The target is a DUF3783 domain-containing protein from Candidatus Epulonipiscium sp.; the binder is a nanobody, and both chains are numbered sequentially.

Target sequence: MTFQKVDPMNNRPSEDPKVLLIYGYTNGELDSLISFLNMHNHEYILVSSEQTGLTLEELITQKSVQQDPVPIPLQRTIVISGYSQQELHMFLQNLKTLNVHRPIMATVTPTSKKWAFGNLVKELMLEHAQMSKQHPSLKKNN

Starting binder sequence: DVQLQASGGGSVQAGGSLRLSCVASQNLDEGYSLGWYRQVPGSQRERVALIYRDQIFYAGSVEGRFTISRDNAKNSIYLQMNNLKPEDSAVYYCRARGNKFYWGQGTQVTVSS

Modelled complex:
Amino acid sequence: MTFQKVDPMNNRPSEDPKVLLIYGYTNGELDSLISFLNMHNHEYILVSSEQTGLTLEELITQKSVQQDPVPIPLQRTIVISGYSQQELHMFLQNLKTLNVHRPIMATVTPTSKKWAFGNLVKELMLEHAQMSKQHPSLKKNN
Amino acid sequence: DVQLQASGGGSVQAGGSLRLSCVASQNLDEGYSLGWYRQVPGSQRERVALIYRDQIFYAGSVEGRFTISRDNAKNSIYLQMNNLKPEDSAVYYCRARGNKFYWGQGTQVTVSS
């Protein structure tokens, strides 16, 4: 028995909405991102600094939950829920054409949906920093 | 929370027109995306029209026939639907998006040939 082949007519976990969680973009850069998302008919939720203590699941389902924020800097972040691999690939390709600073990114998984948004961002920032050290500019010169 | 009340649905013959209205319970500033969606039984809701600031987007199937507009003084958005076709028959929902999504109750549009 494999979980992935249970329902080909519903090829996502049926309760994972197709939506993007957007954090860390402000002012004109945010407006540019929103215009891009609207042009390509992507659904999104703008996560505020006051909501960083909510879990991904709580944000996606818009639950009214009182939770202290997790303190993090304004790190440009996009968390992706409910996209197929093809949809994700197209989103990433189209995003490359937009002139905004690149976000750190993650997808929602059964494990990550239970994480507080701010804790996920901290983890992603740590991973990004480690990857930058491992790939110092290896311009072979030239 | 924002509450939305949609109205203006009804039955009309093909080629006819209807105007949908949606009134919000509070002022929706320019940071909100406001839109109309429709759903035929057995299908997912699809976006028909959207306003964000001065930008307007339409589904290709309704472009040129439908017009979305906003009246901020009345906390309202509208959908003018002209030259209606039987395939436009659906339940129509308004939506406001700020930090959360808020949906109105549906209003039925039925276009007979």
């Amino acid at each position: 028995m494999t979980f992935q082949k249970v329902d080909p007519m519903n090829n996502r976990p049926s309760e994972d909405p197709k939506v993007l969680l957007i954090y860390g973009y402000t002012n004109g850069e945010l407006d540019s991102l929103i215009s891009f998302l609207n042009m390509h008919n992507h659904e999104y939720i703008l996560v505020s600094s006051e909501q960083t203590g909510l879990t991904l699941e709580e944000l996606i389902t818009q639950k009214s939950v009182q939770q202290d924020p997790v303190p993090i800097p304004l790190q440009r972040t996009i968390v992706i829920s409910g996209y197929s691999q093809q949809e994700l690939h197209m989103f990433l390709q189209n995003l490359k054409t937009l002139n905004v600073h690149r976000p750190i990114m993650a997808t929602v998984t059964p494990t990550s949906k239970k994480w507080a948004f701010g804790n996920l961002v901290k983890e992603l920032m740590l991973e990004h920093a480690q990857m930058s050290k491992q790939h110092p500019s290896l311009k072979k010169n030239n | 929370d924002v509450q939305l009340q949609a109205s203006g649905g009804g039955s009309v013959q093909a080629g006819g027109s209807l105007r949908l209205s949606c009134v919000a319970s509070q002022n929706l500033d320019e940071g909100y995306s406001l839109g109309w969606y429709r759903q035929v039984p057995g299908s997912q809701r699809e976006r028909v029209a959207l306003i964000y600031r001065d930008q307007i987007f339409y589904a290709g199937s309704v472009e040129g026939r439908f017009t979305i507009s906003r009246d901020n003084a009345k906390n309202s958005i509208y959908l003018q639907m002209n030259n209606l076709k039987p395939e436009d028959s659906a339940v129509y929902y308004c939506r406001a998006r700020g930090n959360k999504f808020y949906w109105g109750q549906g209003t039925q549009v039925t276009v007979s040939s």

The structures and every effect on binding described here were computed by a structure prediction model; none was measured in a laboratory.

## Trial 1: Ser33 to Phe, Phe57 to Tyr, Lys100 to Asn

Here was the call for Ser33 to Phe, Phe57 to Tyr and Lys100 to Asn, made together on the starting design: predicted binding was down, and by a large margin. The starting design stayed the best design so far. In it, the binder's Ser33, in CDR1, hydrogen-bonded to the target's Tyr44. Phe57, in CDR2, lay against the target's Asn38 and Met39, and Lys100, in CDR3, touched Gln62 and hydrogen-bonded to Ser64. The model found no placement of the variant it could trust, so the new contacts are unknown. One inference is that a large, greasy Phe33 could not replace a small hydroxyl side chain, but the three substitutions were not separated.

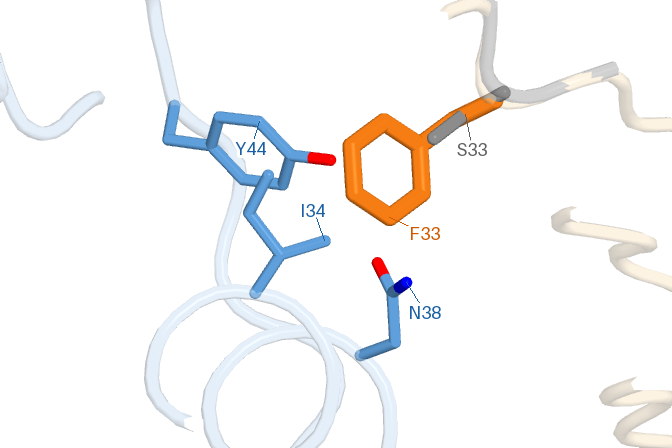
Close-up of Ser33 to Phe, laid onto the earlier design's pose, with the old side chain in gray, the new one in orange and the target's Ile34, Asn38 and Tyr44 in blue. The close-ups each come from a single predicted structure, whose polar contacts are dashed; the text follows the consensus of the predictions, so the two can differ.

## Trial 2: Phe101 to Gln

Summary for Phe101 to Gln: a large predicted improvement over the best design so far, and the substitution was carried forward. Phe101, in CDR3, had rested against the target's Tyr44, Ile45 and Gln62, and its backbone had hydrogen-bonded to Gln62. Gln101 kept only the contact with Gln62. Elsewhere, the binder's Ser33 and Arg97 each gained a hydrogen bond to the target's Asn38, while Arg97 lost one to the backbone of Tyr44 and Lys100 lost its bond to Ser64. The direct contacts became fewer, so they do not explain the gain; the new bonds to Asn38 may have contributed.

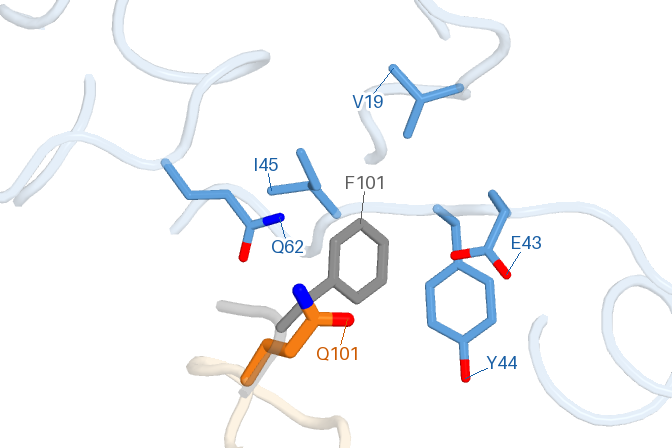
Close-up of Phe101 to Gln, with the target's Val19, Glu43, Tyr44, Ile45 and Gln62.

## Trial 3: Arg97 to Tyr

For Arg97 to Tyr, predicted binding to the target was lower than for the best design so far, and the substitution was dropped. Arg97, in CDR3, had hydrogen-bonded to the target's Asn38, formed a salt bridge with Glu43 and lain against Tyr44. Tyr97 kept the first and last of these but not the salt bridge. Nearby CDR3 residues gained contacts: Gly98 paired backbone to backbone with Leu46, Asn99 touched Leu46, and the backbone of Gln101 hydrogen-bonded to Gln62. The likely cost was the lost positive charge opposite acidic Glu43, which none of the new contacts replaced.

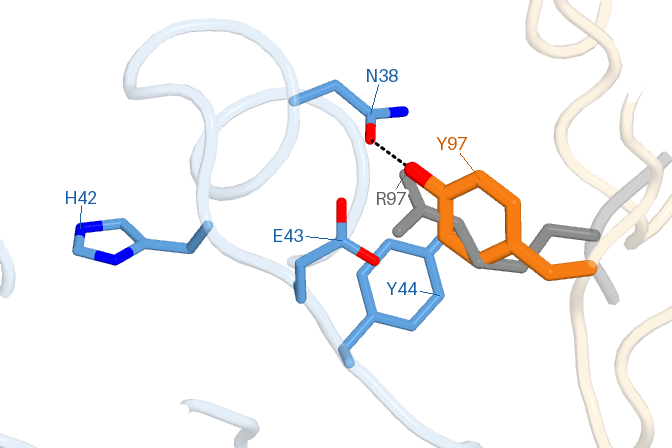
Close-up of Arg97 to Tyr, with the target's Asn38, His42, Glu43 and Tyr44.

## Trial 4: Leu50 to Gln, Phe57 to Trp, Arg97 to His, Gln101 to Ser

Variant Leu50 to Gln, Phe57 to Trp, Arg97 to His and Gln101 to Ser, scored against the target: a large predicted loss in affinity. The best design so far was unchanged. In CDR2, Gln50 kept Leu50's contact with the target's Asn38 and added a hydrogen bond to it, but Trp57 was left with only a slight touch on Met39, where Phe57 had covered Asn38 and Met39. In CDR3, His97 lost Arg97's salt bridge with Glu43 and its bond to Asn38, though it stayed against Tyr44 and bonded to that residue's backbone. Ser101 made only marginal contact with Glu43 and Gln62. Ser33 also lost its bond to Tyr44, while Arg47 gained one to the backbone of Met39 and Lys100 moved against Gln62. The larger Trp ring may have fitted poorly, but the trial cannot assign the loss to any one substitution.

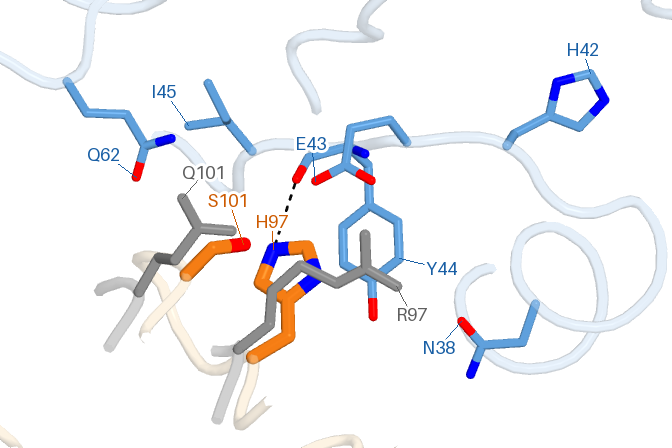
Close-up of Arg97 to His and Gln101 to Ser, with the target's Asn38, His42, Glu43, Tyr44, Ile45 and Gln62.

## Trial 5: Ser33 to Asp, Arg97 to Ser, Asn99 to His

The grip of the Ser33 to Asp, Arg97 to Ser and Asn99 to His variant on the target was predicted to loosen greatly, so the best design so far stood. There, Ser33 hydrogen-bonded to the target's Asn38 and Tyr44, Arg97 paired with Glu43 as well as reaching Asn38 and Tyr44, and Asn99 only grazed Leu46. No reliable placement emerged for the variant. Adding a negative charge at 33 while removing a positive one at 97 probably suited the surroundings of acidic Glu43 badly, although the three effects remain entangled.

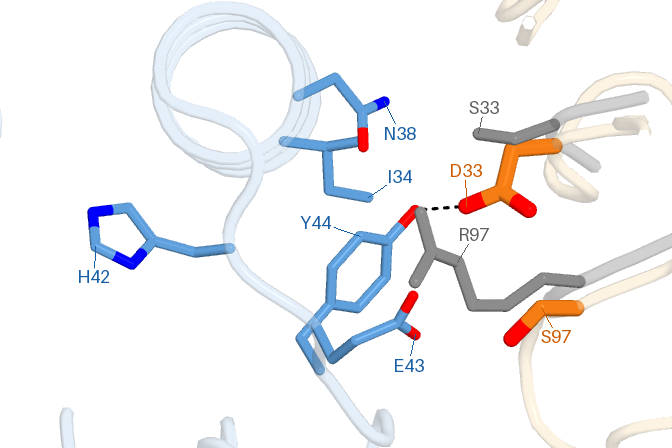
Close-up of Arg97 to Ser and Ser33 to Asp, with the target's Ile34, Asn38, His42, Glu43 and Tyr44.

## Trial 6: Ser33 to Leu

Here was the call for Ser33 to Leu: predicted binding was far down, and the best design so far was kept. This was a single substitution, so the loss belongs to position 33. Ser33 had hydrogen-bonded to the target's Asn38 and Tyr44; the model could not place the Leu33 variant with confidence. Leu is bulkier and has no polar group in its side chain to make those bonds, which is the plainest inference for the loss.

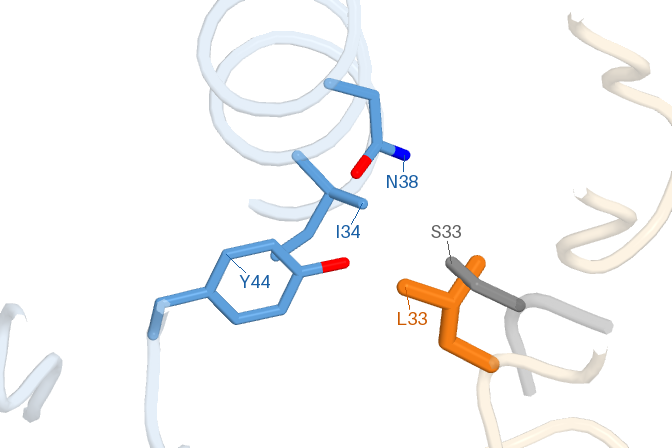
Close-up of Ser33 to Leu, with the target's Ile34, Asn38 and Tyr44.

## Trial 7: Phe57 to Gly

Summary for Phe57 to Gly: a predicted setback, plain rather than large, against the best design so far, which was retained. Phe57 had covered the target's Asn38 and Met39; Gly57 had no lasting contact with the target. Neighbouring Gln55 partly filled in, touching Ser35, bonding to its backbone and to Asn38, but it gave up its earlier bond to the Ser35 side chain. Ser33, in CDR1, lost its bonds to both Asn38 and Tyr44. The likely reason is that Gly has no side chain to replace the aromatic surface.

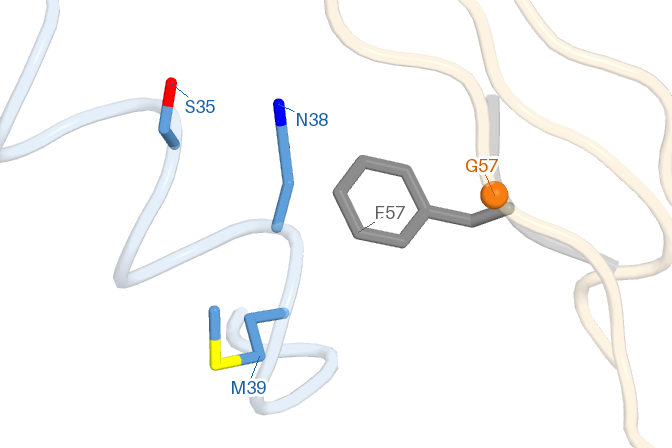
Close-up of Phe57 to Gly, with the target's Ser35, Asn38 and Met39.

## Trial 8: Tyr52 to Glu, Arg95 to Gly, Asn99 to Thr

For Tyr52 to Glu, Arg95 to Gly and Asn99 to Thr, predicted binding to the target was far lower, and the best design so far did not change. Tyr52, in CDR2, had hydrogen-bonded to the target's Asp31 and lain against Ile34. Arg95, in CDR3, had formed a salt bridge with Glu43, and Asn99 had only brushed Leu46. The model gave no dependable pose for the variant. Charge offers an inference: Glu52 would sit near acidic Asp31, and Gly95 cannot pair with Glu43. The share of each substitution is unknown.

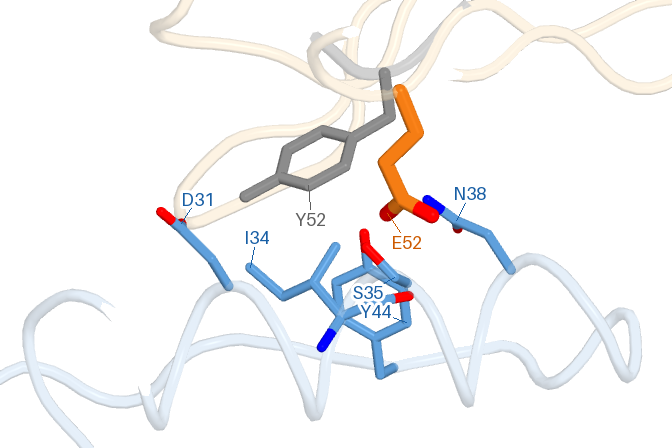
Close-up of Tyr52 to Glu, laid onto the earlier design's pose, with the target's Asp31, Ile34, Ser35, Asn38 and Tyr44.

## Trial 9: Ser33 to Arg, Tyr52 to Phe, Arg53 to Ala, Arg97 to Lys

Variant Ser33 to Arg, Tyr52 to Phe, Arg53 to Ala and Arg97 to Lys, scored against the target: a large predicted loss in affinity, leaving the best design so far in place. Ser33 had bonded to the target's Asn38 and Tyr44, Tyr52 had bonded to Asp31 and rested on Ile34, Arg53 had paired with Asp31, and Arg97 had reached Asn38, Glu43 and Tyr44. None of the replacements could be placed confidently. Uncharged Ala53 cannot form the salt bridge with Asp31, a probable part of the loss, but four simultaneous substitutions hide their separate effects.

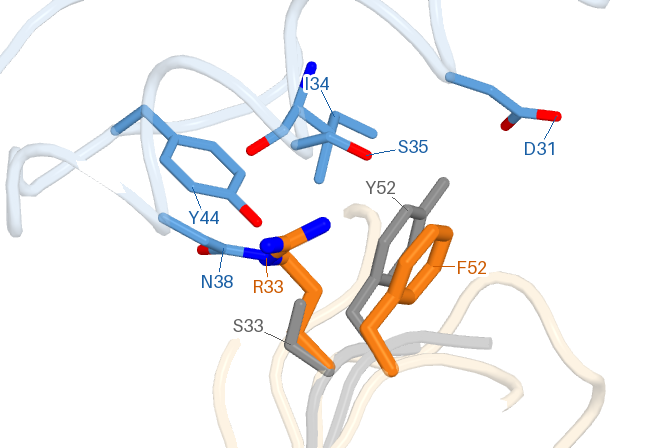
Close-up of Ser33 to Arg and Tyr52 to Phe, laid onto the earlier design's pose, with the target's Asp31, Ile34, Ser35, Asn38 and Tyr44.

## Trial 10: Ser33 to Thr, Ile56 to Thr, Arg97 to Asn

The grip of the Ser33 to Thr, Ile56 to Thr and Arg97 to Asn variant on the target was predicted to tighten, and all three substitutions entered the best design so far. Thr33 kept the hydrogen bond to the target's Tyr44 but lost the one to Asn38. Position 56, in CDR2, had no lasting target contact before or after. Asn97 gave up Arg97's salt bridge with Glu43, its bond to Asn38 and its contact with Tyr44's side chain, but bonded to the backbone of Tyr44. The binder shifted on the target, and framework Tyr37 gained a hydrogen bond to Glu43. That bond may have offset the lost salt bridge; the credit cannot be divided among the three.

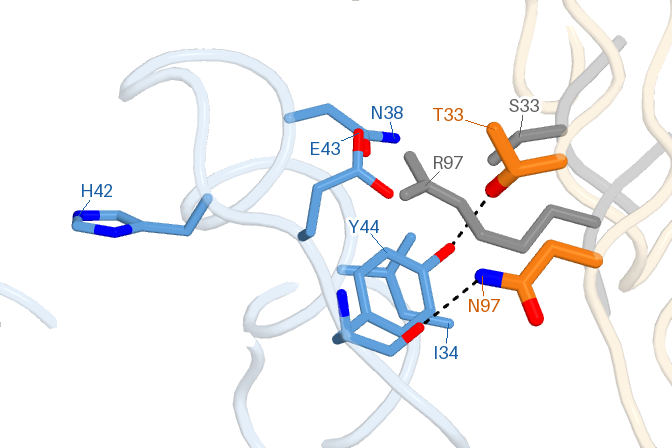
Close-up of Arg97 to Asn and Ser33 to Thr, with the target's Ile34, Asn38, His42, Glu43 and Tyr44.

## Trial 11: Gln55 to Ala

Here was the call for Gln55 to Ala: predicted binding was flat, and the best design so far kept its Gln. Gln55, in CDR2, had hydrogen-bonded to the target's Ser35. Ala55, short and nonpolar, made no lasting contact. The inference is that this bond added little to the predicted binding in this design.

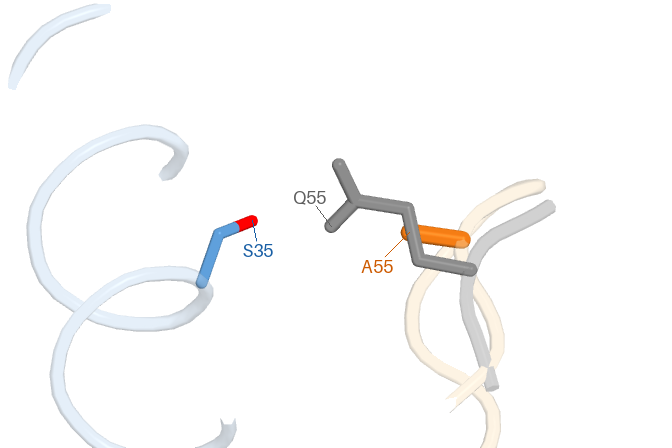
Close-up of Gln55 to Ala, with the target's Ser35.

## Trial 12: Tyr52 to Ile, Phe57 to Gln, Gly98 to Arg

Summary for Tyr52 to Ile, Phe57 to Gln and Gly98 to Arg: a large predicted setback, and the best design so far remained. Tyr52 had bonded to the target's Asp31 and lain against Asp31 and Ile34. Phe57 had covered Ser35, Asn38 and Met39, and Gly98, in CDR3, had grazed Leu46. The variant had no trustworthy pose. Losing two aromatic side chains from CDR2 at once is a likely cause, though the trial does not isolate it from the new Arg98.

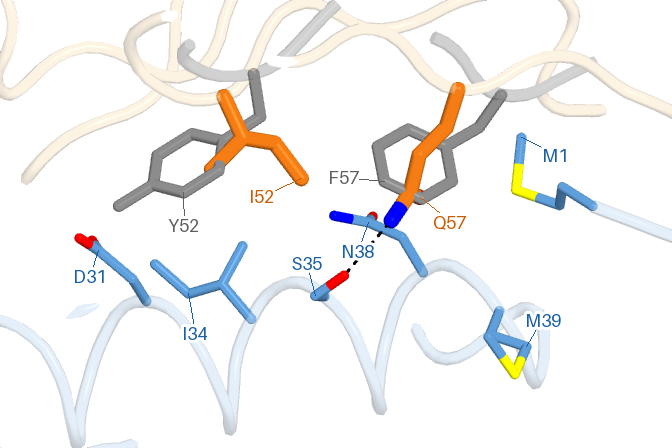
Close-up of Phe57 to Gln and Tyr52 to Ile, with the target's Met1, Asp31, Ile34, Ser35, Asn38 and Met39.

## Trial 13: Thr33 to Pro, Tyr52 to Asp, Arg53 to Ile, Asn97 to Thr

For Thr33 to Pro, Tyr52 to Asp, Arg53 to Ile and Asn97 to Thr, predicted binding to the target was much lower, and the best design so far was kept. Thr33 had bonded to the target's Tyr44, Tyr52 had met Asp31 and Ile34, Arg53 had formed a salt bridge with Asp31, and Asn97 had bonded to the backbone of Tyr44. The model reached no firm placement for the replacements. Putting Asp52 near acidic Asp31 while removing Arg53's positive charge was probably unfavorable, but the four effects cannot be told apart.

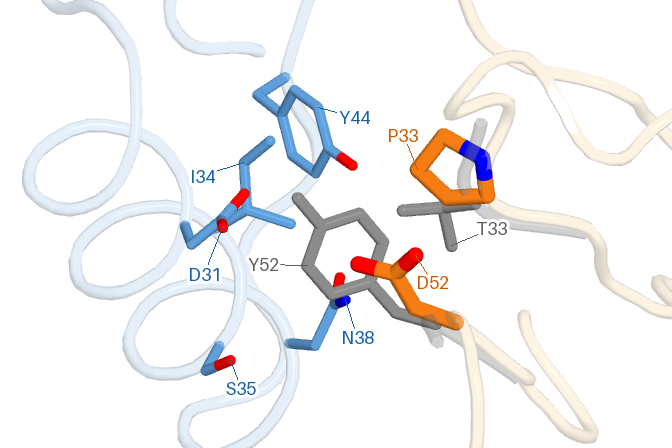
Close-up of Tyr52 to Asp and Thr33 to Pro, laid onto the earlier design's pose, with the target's Asp31, Ile34, Ser35, Asn38 and Tyr44.

## Trial 14: Asn99 to Thr

Variant Asn99 to Thr, scored against the target: a predicted gain in affinity, and Thr99 joined the best design so far. The substitution was made alone, so the gain is its own. Residue 99, in CDR3, stood at the edge of the interface, with marginal contact to the target's Leu46 and Gln51 both before and after. Those contacts do not explain the improvement.

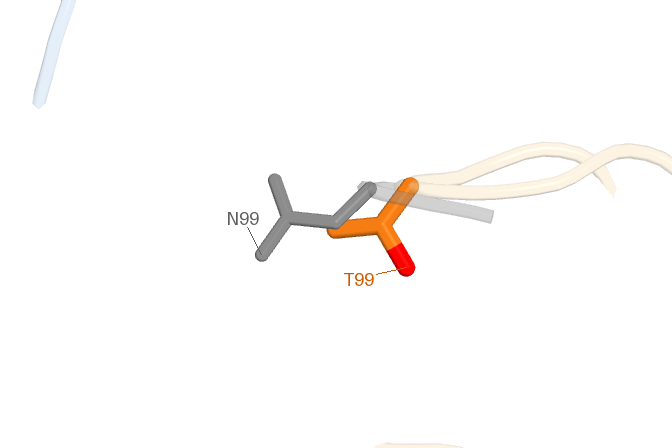
Close-up of Asn99 to Thr, with no target residue close enough to be drawn.

## Trial 15: Tyr52 to Ile

The grip of the Tyr52 to Ile variant on the target was predicted to loosen greatly, and the best design so far kept Tyr52. That residue had hydrogen-bonded to the target's Asp31 and rested against Asp31 and Ile34. With Ile52 alone changed, no confident placement was found. Ile is nonpolar like part of Tyr but has neither the aromatic ring nor the hydroxyl; either loss could be responsible.

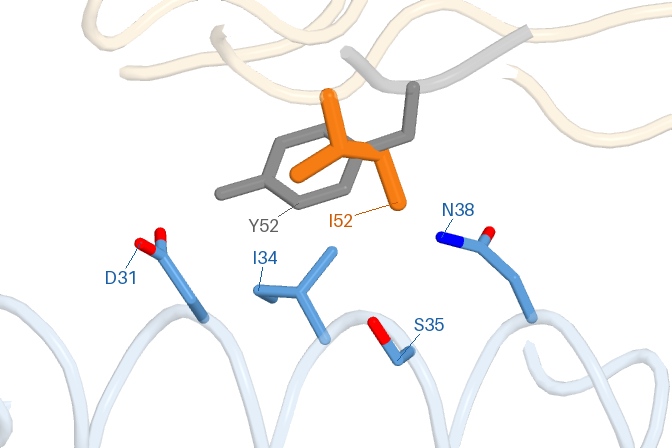
Close-up of Tyr52 to Ile, with the target's Asp31, Ile34, Ser35 and Asn38.

## Trial 16: Gln101 to Leu

Here was the call for Gln101 to Leu: predicted binding was down, though not drastically, and the best design so far retained Gln101. Gln101, in CDR3, had touched the target's Ile45 and Gln62; Leu101 touched only Gln62. The lost contact with Ile45 may account for the decline, since Leu's greasy character evidently did not secure that neighbour.

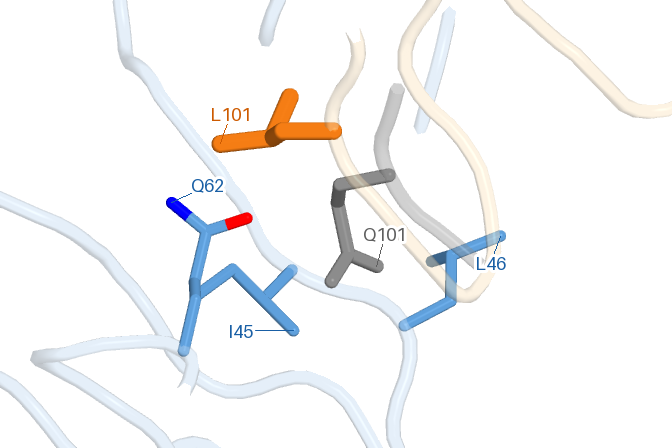
Close-up of Gln101 to Leu, with the target's Ile45, Leu46 and Gln62.

## Trial 17: Thr33 to Arg, Leu50 to Glu, Tyr58 to Gln, Gly98 to Ala

Summary for Thr33 to Arg, Leu50 to Glu, Tyr58 to Gln and Gly98 to Ala: a large predicted setback, with the best design so far unchanged. Thr33 had bonded to the target's Tyr44 and Leu50 had lain against Asn38, while Tyr58 and Gly98 had only skimmed Met1 and Leu46. The variant could not be placed reliably. The likeliest trouble is the charge introduced at positions 33 and 50, where uncharged side chains had fitted, but this remains a guess from a group of four.

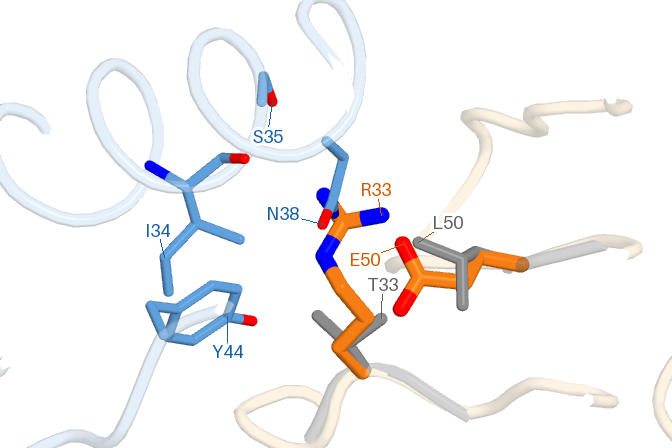
Close-up of Thr33 to Arg and Leu50 to Glu, laid onto the earlier design's pose, with the target's Ile34, Ser35, Asn38 and Tyr44.

## Trial 18: Tyr52 to Phe, Gly98 to Arg, Lys100 to Gly, Gln101 to Phe

For Tyr52 to Phe, Gly98 to Arg, Lys100 to Gly and Gln101 to Phe, predicted binding to the target was higher, and all four became part of the best design so far. Phe52 lost Tyr52's hydrogen bond to the target's Asp31 but still lay against Asp31 and Ile34. Arg98 rested on Leu46 and paired with it backbone to backbone. Gly100 lightly touched Ile45 and Gln62, where Lys100 had made no lasting contact. Phe101 covered Val19, Tyr44, Ile45 and Gln62, and its backbone bonded to Gln62. The binder shifted, and Thr99's backbone gained a bond to Gln51. The broader CDR3 contact, with a large aromatic at 101, probably helped, but no single substitution can claim the gain.

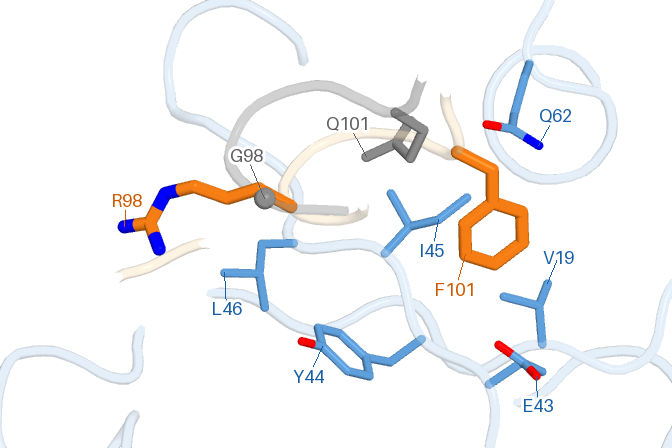
Close-up of Gln101 to Phe and Gly98 to Arg, with the target's Val19, Glu43, Tyr44, Ile45, Leu46 and Gln62.

## The best design overall

The variant from trial 18 was the best overall, with predicted binding far stronger than that of the starting design.

Final binder sequence: DVQLQASGGGSVQAGGSLRLSCVASQNLDEGYTLGWYRQVPGSQRERVALIFRDQTFYAGSVEGRFTISRDNAKNSIYLQMNNLKPEDSAVYYCRANRTGFYWGQGTQVTVSS

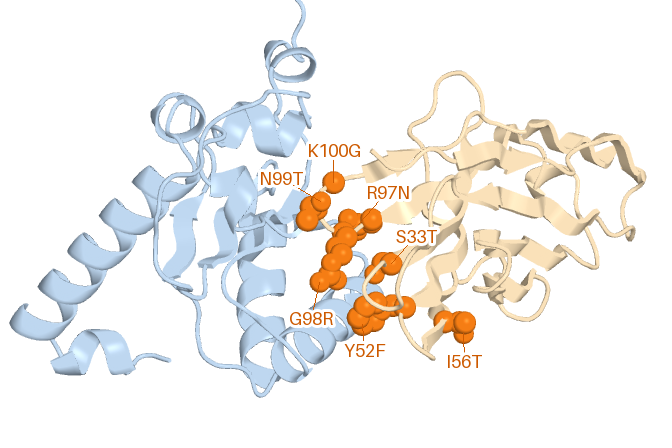
The whole final complex, with the target in pale blue, the binder in pale orange and the side chains that differ from the start shown as orange spheres.

## What this target wants from a binder

The predictions favor a small hydroxyl side chain at position 33, beside the target's Asn38 and Tyr44. Ser and Thr both served there; Leu alone was very costly, and Phe, Asp, Arg and Pro appeared only in groups that failed.

Along the target's helix, they favor an aromatic at 52 against Asp31 and Ile34. Ile alone failed badly, while Phe was accepted within a successful group, which suggests that the ring matters more than the hydroxyl. Phe57 suits Ser35, Asn38 and Met39, and removing its side chain weakened predicted binding. Leu50 against Asn38 and Arg53 paired with Asp31 look worth keeping, although both were tested only in groups. Gln55 seems dispensable.

Acidic Glu43 favors positive or hydrogen-bonding partners: Arg95, Arg47 and Tyr37 fill that role in the final design. Arg97 was not essential once the pose had shifted, since Asn97 came in with a successful group.

Position 101 depends on context. Gln beat Phe in the starting design, yet Phe returned in a successful group alongside Arg98, spanning Val19, Tyr44, Ile45 and Gln62; Leu was worse than Gln. Thr99 helped for reasons the contacts do not show.

The predictions advise against acidic side chains near Asp31 or Glu43, and against bulk at position 33. Where substitutions were made together, these lessons remain tentative.